Side-chain replacements in a minibinder against a Chromobacteriaceae peptidoglycan-binding domain-containing protein

Target sequence: MGSKNLEDLEPEFQKSLRNFIEALKEAGAVVRVAATYRPPERAWLMHWSHLLSRGEVNASKIPAKLGVGIQWGHGEESKSIAAAKEMAEIFEISHLGTSPAIISRHTQRKAVDMNVSWSGSLVVCDATGNSITIDTEPKTGMSEKLHAVGKSYGVIKFWKGAKDKPHWSVDRR

Starting binder sequence: MKKKKKKEYYAEFEKLMKKLEEAKKKGKFDIFVFLKLLEVYKKLRKIDPKAKEKFSEIKKILLGYIN

Predicted complex (target, then binder):
Amino acid sequence: MGSKNLEDLEPEFQKSLRNFIEALKEAGAVVRVAATYRPPERAWLMHWSHLLSRGEVNASKIPAKLGVGIQWGHGEESKSIAAAKEMAEIFEISHLGTSPAIISRHTQRKAVDMNVSWSGSLVVCDATGNSITIDTEPKTGMSEKLHAVGKSYGVIKFWKGAKDKPHWSVDRR
Amino acid sequence: MKKKKKKEYYAEFEKLMKKLEEAKKKGKFDIFVFLKLLEVYKKLRKIDPKAKEKFSEIKKILLGYIN
């Protein structure tokens, strides 16, 4: 199971993230951490189940993964694909056009998925001590003004933000 | 008739869950047994609304292989 614990993050990113979250909470924003560390076994399973669910790989060609004793096929490819579709739905990845990466900032302990929201105007302090007023839509983690505040703490919004709205990391990936 | 089918489906669900649990002890996961489990679950959901509670058990066994 993936982690929601900040303690599972790489120490420097954890410190940066805790500072940013503290600033957000002091400003009155609501912050919900949804994911931090993604174990390599989970990432591997998400990746291959997505590809198999779309018929983009044959079950027989999926490489073995230490610690994941899965049998993908028994010579009935359509059943393997059907099962992979069910797994992709459980992982909530069926909608993705691109399979989740085996190696990502989440598997490296350098990313967080968190939902940020507020009402009205948000007056949040950036890392240099400046107060930033955010009074425009969206009133969420998709605010570009908030991305600048996050950047000052070393917490960078995903460069294709709309494709992974809660995703922040040490860099833009 | 529905009562008899309901008992048969619950019995099959538990049999398949046990099969997956035994395989888990050996570090194995058979995707075909998993698919059959989901098919039985969907049949149960059509005739017993309370069967939706079994979905959490299905998620647990899948996620238990990767945690």
């Amino acid at each position: 199971m993936g982690s929601k614990n900040l303690e599972d993050l790489e120490p420097e990113f954890q410190k940066s993230l805790r500072n940013f979250i503290e600033a957000l909470k002091e400003a009155g924003a609501v912050v919900r951490v949804a994911a931090t560390y993604r174990p390599p076994e989970r990432a591997w399973l998400m990746h291959w189940s997505h590809l198999l669910s779309r018929g983009e790989v044959n079950a027989s060609k999926i490489p073995a993964k230490l610690g994941v004793g899965i049998q993908w096929g028994h010579g009935e490819e359509s059943k393997s694909i059907a099962a992979a579709k069910e797994m992709a739905e459980i992982f909530e990845i069926s909608h993705l056009g691109t399979s989740p990466a085996i190696i990502s900032r989440h598997t490296q302990r350098k990313a967080v998925d968190m939902n940020v929201s507020w009402s009205g105007s948000l007056v949040v302090c950036d890392a240099t001590g400046n107060s930033i007023t955010i009074d425009t839509e969206p009133k969420t983690g998709m605010s570009e003004k908030l991305h600048a505040v996050g950047k000052s703490y070393g917490v960078i919004k995903f460069w294709k933000g709309a494709k992974d709205k809660p995703h922040w990391s040490v860099d833009r990936r | 008739m529905k009562k008899k089918k309901k008992k048969e489906y619950y019995a099959e669900f538990e049999k398949l869950m046990k099969k997956l649990e035994e395989a888990k002890k050996k570090g194995k996961f058979d995707i075909f047994v998993f698919l059959k489990l989901l098919e039985v679950y969907k049949k149960l959901r059509k005739i017993d609304p309370k069967a939706k509670e079994k979905f959490s058990e299905i998620k647990k066994i899948l996620l238990g292989y990767i945690n």

The site on the target comprises a loop (V68 to E76), a helical stretch running from K79 to F91, and a patch around M1, P39, E41, R42 and L45. The binder meets the target loop with residues 27 to 32, and its second and third helices lie against the helical stretch. Its C-terminus reaches the patch. All structures and outcomes described here are computed, and none has been measured. Replacements always refer to the binder, and each variant is compared with the baseline, the best design up to that point.

(1) I31F/L35Q. Binder I31 forms a backbone hydrogen bond with target Q71 and rests against target W72 and A83, while L35 lies on target K79, A82 and A83. The pair is predicted to be severely damaging. No reliable binding geometry emerges. A rigid ring may crowd the loop, or a polar amide may suit the alanine surface poorly.

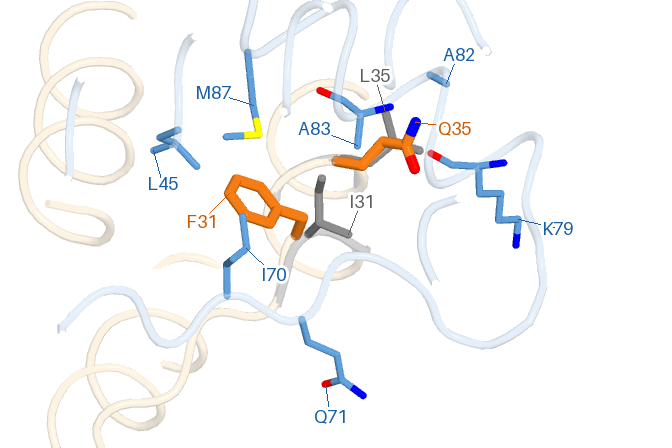
I31F/L35Q overlaid on the baseline pose near target Q71, K79, A82 and A83, with old side chains gray, new ones orange and target residues blue, as in all close-ups. The close-ups each come from a single predicted structure, whose polar contacts are dashed; the description keeps to bonds found in a majority of the models.

(2) K28G/L35V. Binder K28 only grazes target G69, and L35 covers target K79, A82 and A83. This variant ranks far worse, and its placement is uncertain. Glycine may loosen the binder loop, while valine has less reach than leucine and is less favorable in a helix.

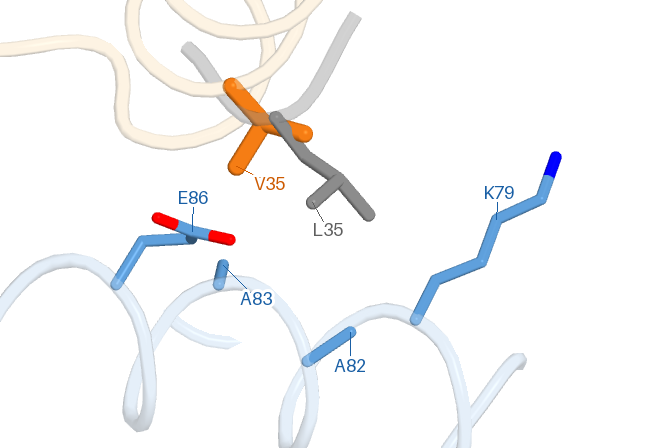
L35V beside target K79, A82, A83 and E86.

(3) K28D/E39Q. Binder K28 makes marginal contact with target G69, and E39, in the second helix, has no consistent partner on the target. Predicted affinity increases, and both replacements enter the baseline. D28 forms a backbone hydrogen bond with target G69 and also hydrogen-bonds to target Q71, whereas Q39 stays clear of the interface. Elsewhere, binder F55 gains contact with target I90, and binder I66 loses target F91. A short hydrogen-bond acceptor plausibly steadies the meeting of the loops, although removing the charge at 39 may also help near the acidic target E86.

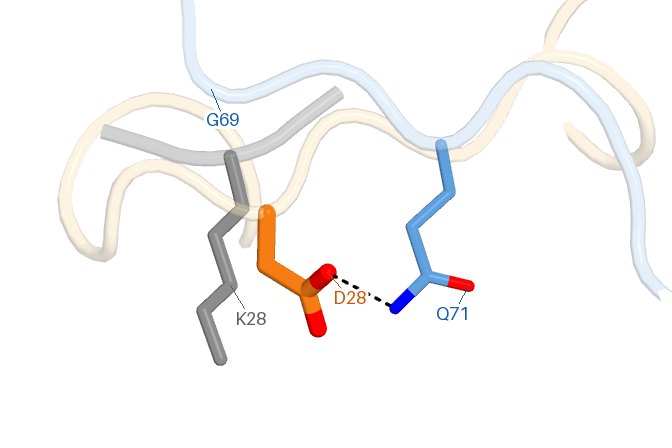
K28D with target G69 and Q71.

(4) D28K/Y65F. Binder D28 hydrogen-bonds to target G69 and Q71. Y65 lies against target V68 and G69 and hydrogen-bonds to the G69 backbone. The variant ranks worse. K28 again just brushes G69, and F65 keeps the ring contacts without the hydrogen bond. Polar links to the target loop therefore appear useful, although the cost cannot be divided between the positions.

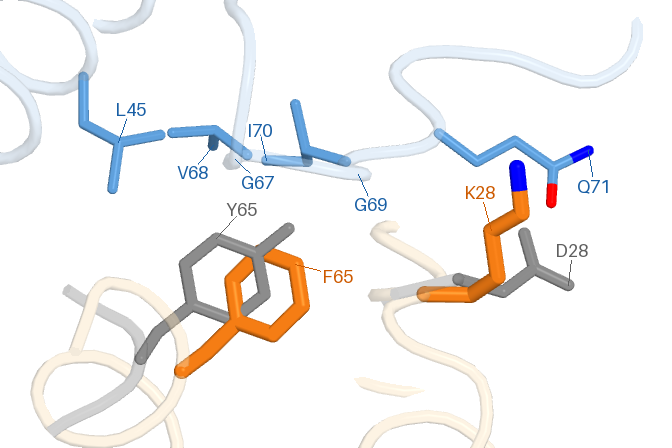
D28K/Y65F beside target V68, G69, I70 and Q71.

(5) I58F/Y65R. Binder I58 sits at the fringe of target I90, and Y65 engages target V68 and G69. Predicted affinity decreases sharply. The complex cannot be modelled with confidence. Arginine may be a poor substitute for a flat ring against the loop, and phenylalanine at 58 could disturb the binder's own helix packing.

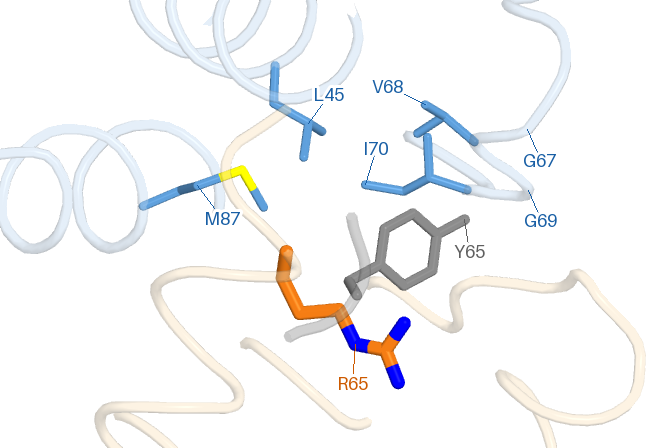
Y65R overlaid on the baseline pose near target L45, V68, G69 and I70.

(6) F29L/Y65N. Binder F29 pairs through its backbone with target G69 and Q71 and leans on target I70, while Y65 meets V68 and G69 of the same loop. The combination ranks far worse and yields no dependable pose. Both replacements remove an aromatic ring, which may leave too little surface to support the backbone pairing.

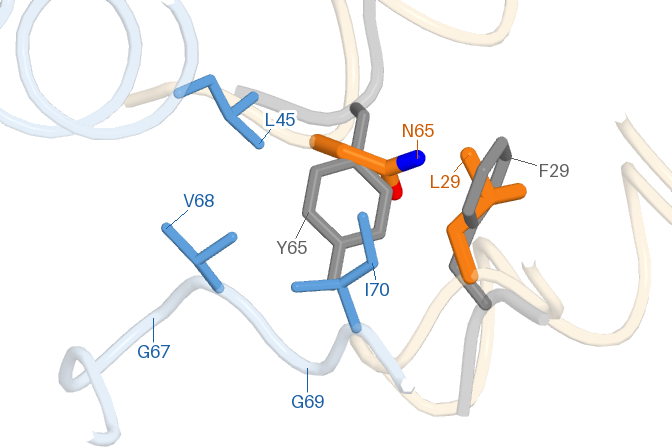
F29L/Y65N overlaid on the baseline pose near target V68, G69 and I70.

(7) L38Y/I58T. Binder L38 contacts target E86 and I90, and I58 touches the latter only lightly. These replacements are predicted to be strongly damaging, and the binder has no well-defined position. Tyrosine may be too large beside the target helix, or threonine may weaken the nonpolar packing around position 58.

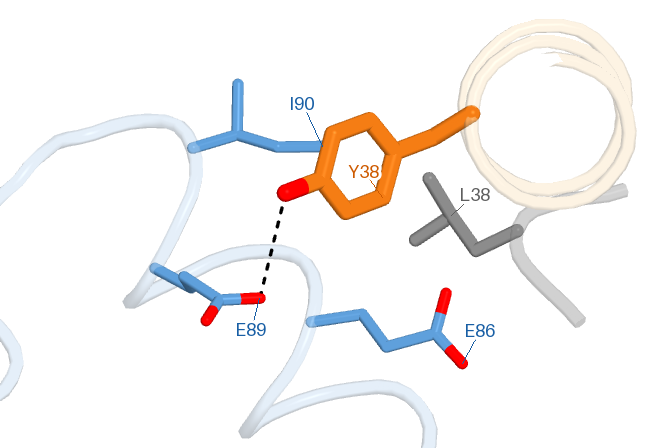
L38Y beside target E86, E89 and I90.

(8) I31T/I66V. Binder I31 pairs with the target Q71 backbone and contacts target Q71, W72, A83 and M87. I66 rests on target E41 and R42. The pair is predicted to be advantageous and is carried forward. T31 keeps the backbone pairing, touches target I70, W72 and M87, and adds hydrogen bonds to the backbones of Q71 and W72. V66 extends its contacts to target L45 and V68. In addition, binder K59 meets target I90, and the binder L63 backbone hydrogen-bonds to target R42. Threonine probably suits the loop because it retains isoleucine's branched shape while offering a hydroxyl, and the smaller valine may let the C-terminus settle closer. Either or both could account for the gain.

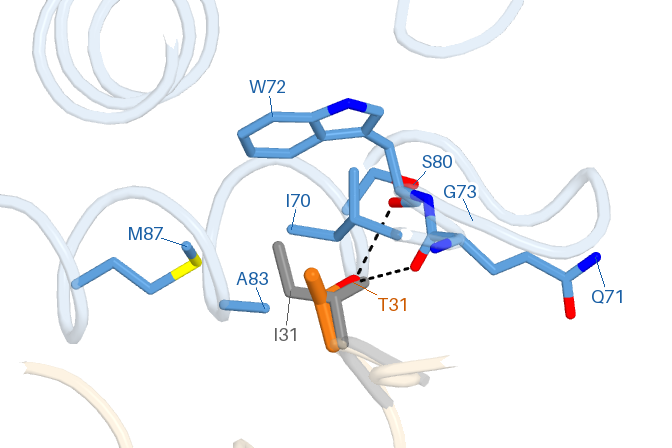
I31T among target I70, Q71, W72, A83 and M87.

(9) D30N/L62S. Binder D30 touches and hydrogen-bonds to target H74, and L62 sits against target M87, I90 and F91. The variant ranks far below the baseline. No trustworthy arrangement is found. Serine would leave a hydrophobic patch largely uncovered, and neutral asparagine may be a weaker partner for the histidine.

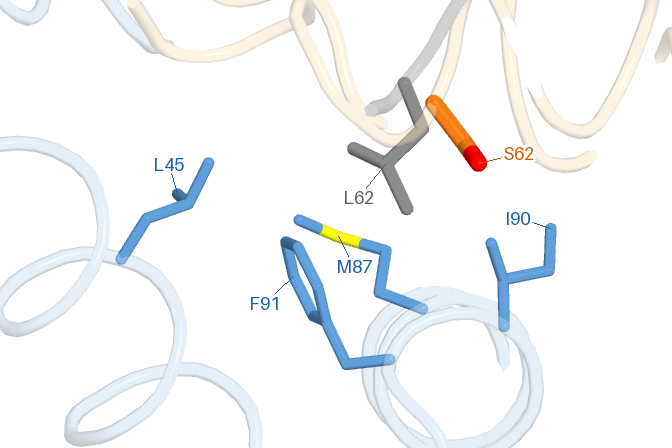
L62S overlaid on the baseline pose near target L45, M87, I90 and F91.

(10) F32H/F55V. Binder F32 spreads across target G73, H74, E76, K79 and S80, while F55 is peripheral to target I90. A large decrease in affinity is predicted, with no settled pose. Histidine is more polar than phenylalanine and may fit this surface less well. Valine at 55 could instead leave a gap within the binder.

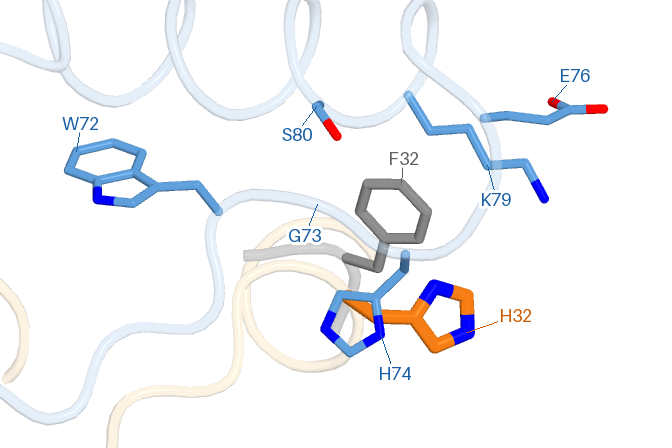
F32H beside target G73, H74, E76, K79 and S80.

(11) F32T/L35F. Binder F32 covers the junction of the target loop and helix, and L35 lies a turn away on target K79, A82 and A83. The variant ranks much worse, and its contacts cannot be assigned reliably. Threonine gives up most of the nonpolar surface at 32, and the ring added at 35 apparently does not compensate.

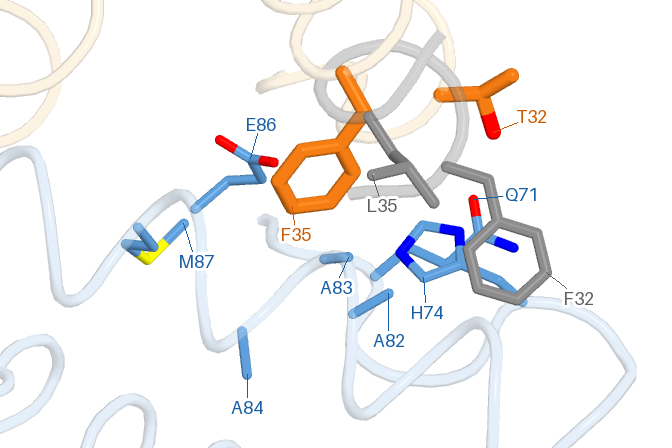
F32T/L35F near target H74, A82, A83 and E86.

(12) L62W/N67W. Binder L62 contacts target M87, I90 and F91, and the terminal N67 touches target P39. The two tryptophans are predicted to be highly damaging, and the binding mode is unresolved. An indole may exceed the space available at 62, though a contribution from the terminus cannot be excluded.

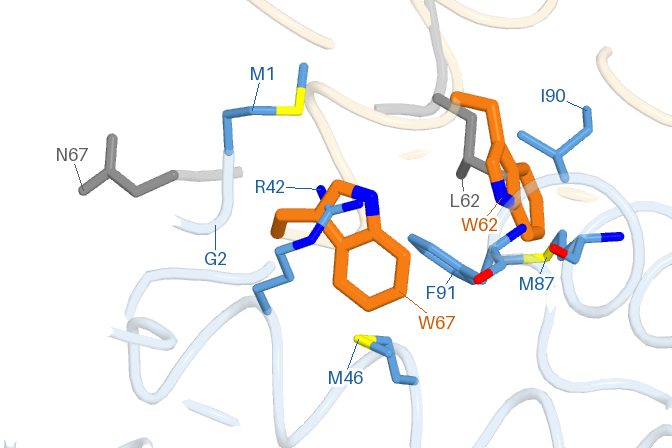
L62W/N67W overlaid on the baseline pose near target M1, R42, M87, I90 and F91.

(13) D30N/L62F. Binder D30 is hydrogen-bonded to target H74, and L62 occupies the patch formed by target M87, I90 and F91. Predicted affinity decreases steeply, again without a credible pose. Hydrophobicity alone may be insufficient at 62. However, this variant shares D30N with variant 9, so that replacement could underlie both results.

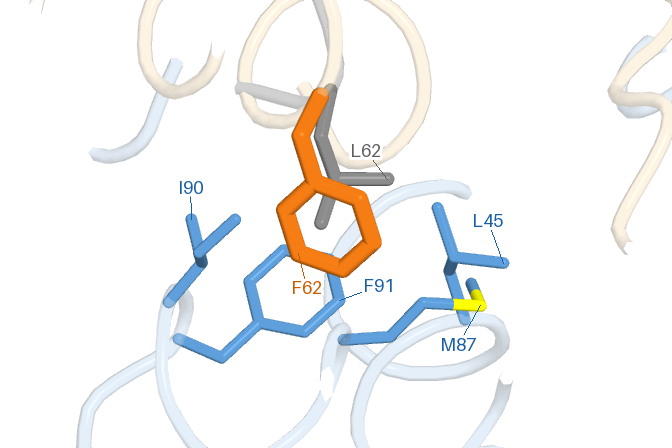
L62F overlaid on the baseline pose near target L45, M87, I90 and F91.

(14) F32S/N67Q. Binder F32 contacts target G73, H74, E76, K79 and S80, and N67 lies beside target P39. This pair ranks far worse. S32 retains only target H74, to which its backbone now hydrogen-bonds, and Q67 shifts to target M1. Binder D30 loses target H74, and binder T31 loses target M87. The loss of broad nonpolar coverage at 32 is the likelier cause.

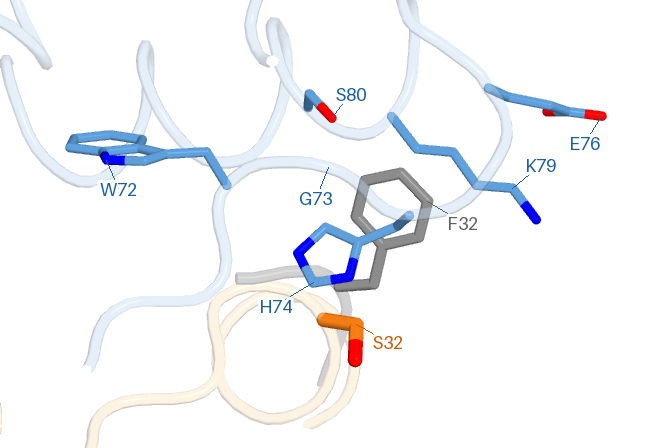
F32S beside target G73, H74, E76, K79 and S80.

(15) L35M/L62E. Binder L35 rests on target K79, A82 and A83, and L62 on target M87, I90 and F91. The replacements are predicted to be very damaging, leaving the binder's position in doubt. Methionine is a fairly conservative substitute, so suspicion falls on glutamate, whose charge would be costly to bury against nonpolar side chains.

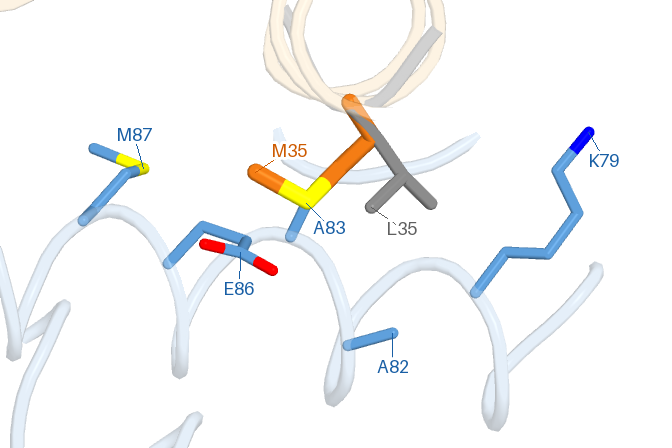
L35M overlaid on the baseline pose near target K79, A82, A83 and E86.

(16) F32Y/L35Y. Binder F32 spans target G73, H74, E76, K79 and S80, next to L35 on target K79, A82 and A83. The pair is predicted to be tolerated, ranking about level with the baseline, which is kept. Y32 touches target H74 and K79, with a backbone hydrogen bond to H74, and Y35 lies on target A82, A83 and E86. Binder F34 and Q39 also gain target E86, the latter through a hydrogen bond. Binder D30 releases target H74, while binder T31 hydrogen-bonds to it in place of the target W72 backbone. Gains and losses seem to balance. Since a ring fits at 35 here, bulk at that position is unlikely to explain variant 11 by itself.

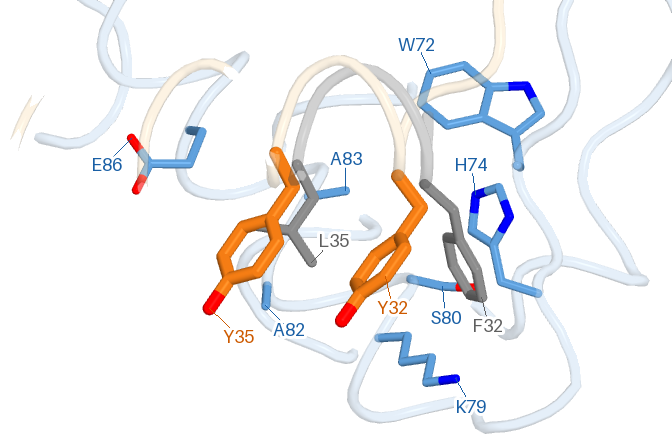
F32Y/L35Y near target H74, K79, A82, A83 and E86.

(17) K5T/F32L. Binder K5, in the first helix, makes no lasting contact with the target, whereas F32 covers the surface around target H74 and K79. Predicted affinity is essentially unchanged, and the baseline stands. T5 remains outside the interface. L32 touches H74 and K79 and hydrogen-bonds to H74 through its backbone, while binder D30 and T31 rearrange as in variant 16. Binder G27 gains a backbone hydrogen bond with target G69, and binder Y65 gains contact with target V68. Position 32 thus appears to need nonpolar bulk, though not necessarily a ring.

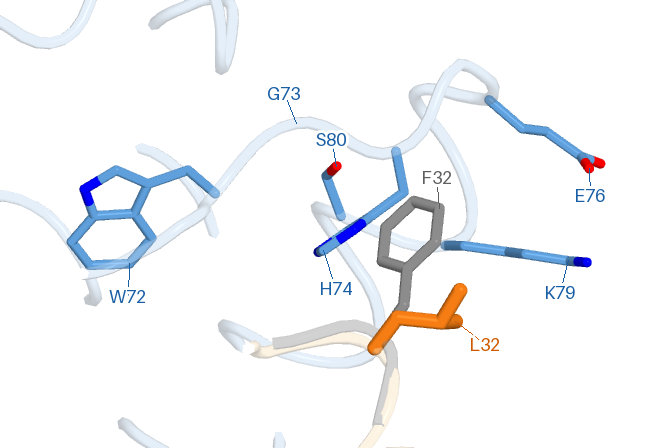
F32L beside target G73, H74, E76, K79 and S80.

(18) K59Y/L62I. Binder K59 lies along target I90, and L62 contacts target M87, I90 and F91. The variant ranks far worse, with no convincing model of the complex. Isoleucine matches leucine in size but branches nearer the backbone, so the patch may be selective for shape. Tyrosine at 59 could equally be obstructive.

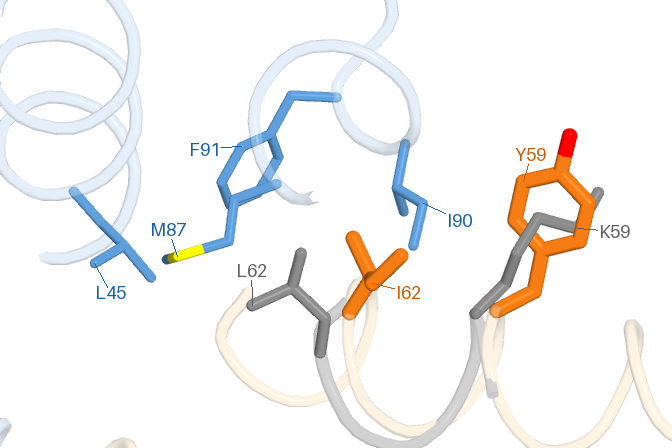
K59Y/L62I overlaid on the baseline pose near target M87, I90 and F91.

(19) D28Y/L38N. In the current baseline, binder D28 only skims target G69, and L38 rests on target E86. Predicted affinity decreases greatly. Y28 lies against target G69 and Q71, and N38 still meets E86. Binder D30 and T31 rearrange as in variant 16, the binder F32 backbone hydrogen-bonds to target H74, and binder F34 reaches target E86. These contacts do not explain so large a loss, although asparagine may destabilize the second helix.

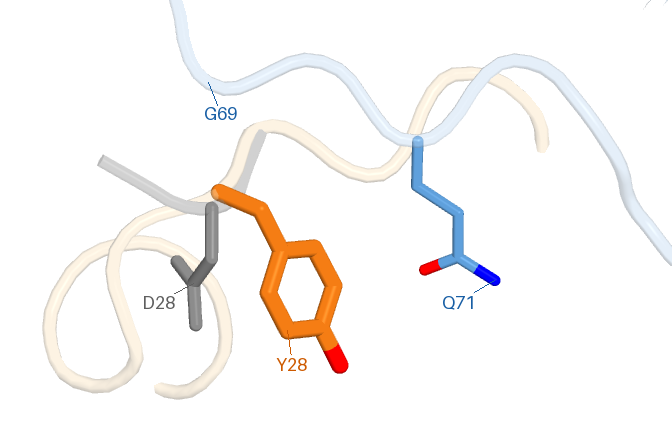
D28Y with target G69 and Q71.

The best design overall is variant 8, which carries K28D/I31T/E39Q/I66V. It ranks far better than the starting binder, and its interface is predicted with confidence.

Final binder sequence: MKKKKKKEYYAEFEKLMKKLEEAKKKGDFDTFVFLKLLQVYKKLRKIDPKAKEKFSEIKKILLGYVN

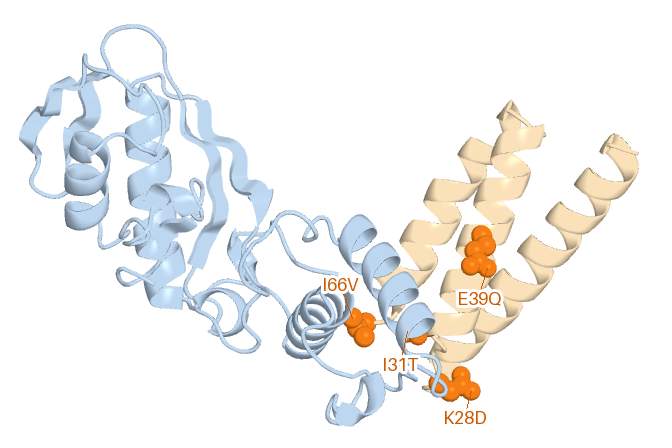
The final complex, with the target pale blue, the binder pale orange and side chains that differ from the start shown as orange spheres.

The predictions favor a binder that hydrogen-bonds along the target loop and covers the adjoining helix with well-fitted nonpolar side chains. At the loop, binder F29 and T31 pair with the backbone of target G69 and Q71, the small hydroxyl-bearing T31 adds further hydrogen bonds, and Y65 supplies both a ring and a bond to G69. Aspartate is the preferred residue at 28, although its direct bonds do not persist in the final model. Binder D30 engages target H74, but variants that lose this contact can be tolerated.

Along the target helix, binder position 32 favors a sizeable, largely nonpolar residue (phenylalanine, tyrosine or leucine). Leucine suits the target alanines at binder position 35, where tyrosine is also accepted alongside Y32. Binder L38 and the salt bridge from binder K42 hold target E86. The hydrophobic patch of target M87, I90 and F91 is covered by binder F34, L62 and L63, with K59 alongside, and a compact valine at 66 fits against target E41, R42, L45 and V68.

The predictions argue against small or polar residues at 32, removal of the ring or hydroxyl at 65, and replacement of L38 or L62. Every variant altered at 62 ranks far worse, whether the new residue is polar, charged, aromatic or isomeric with leucine. Because all replacements are made in pairs, these preferences for individual positions remain inferences.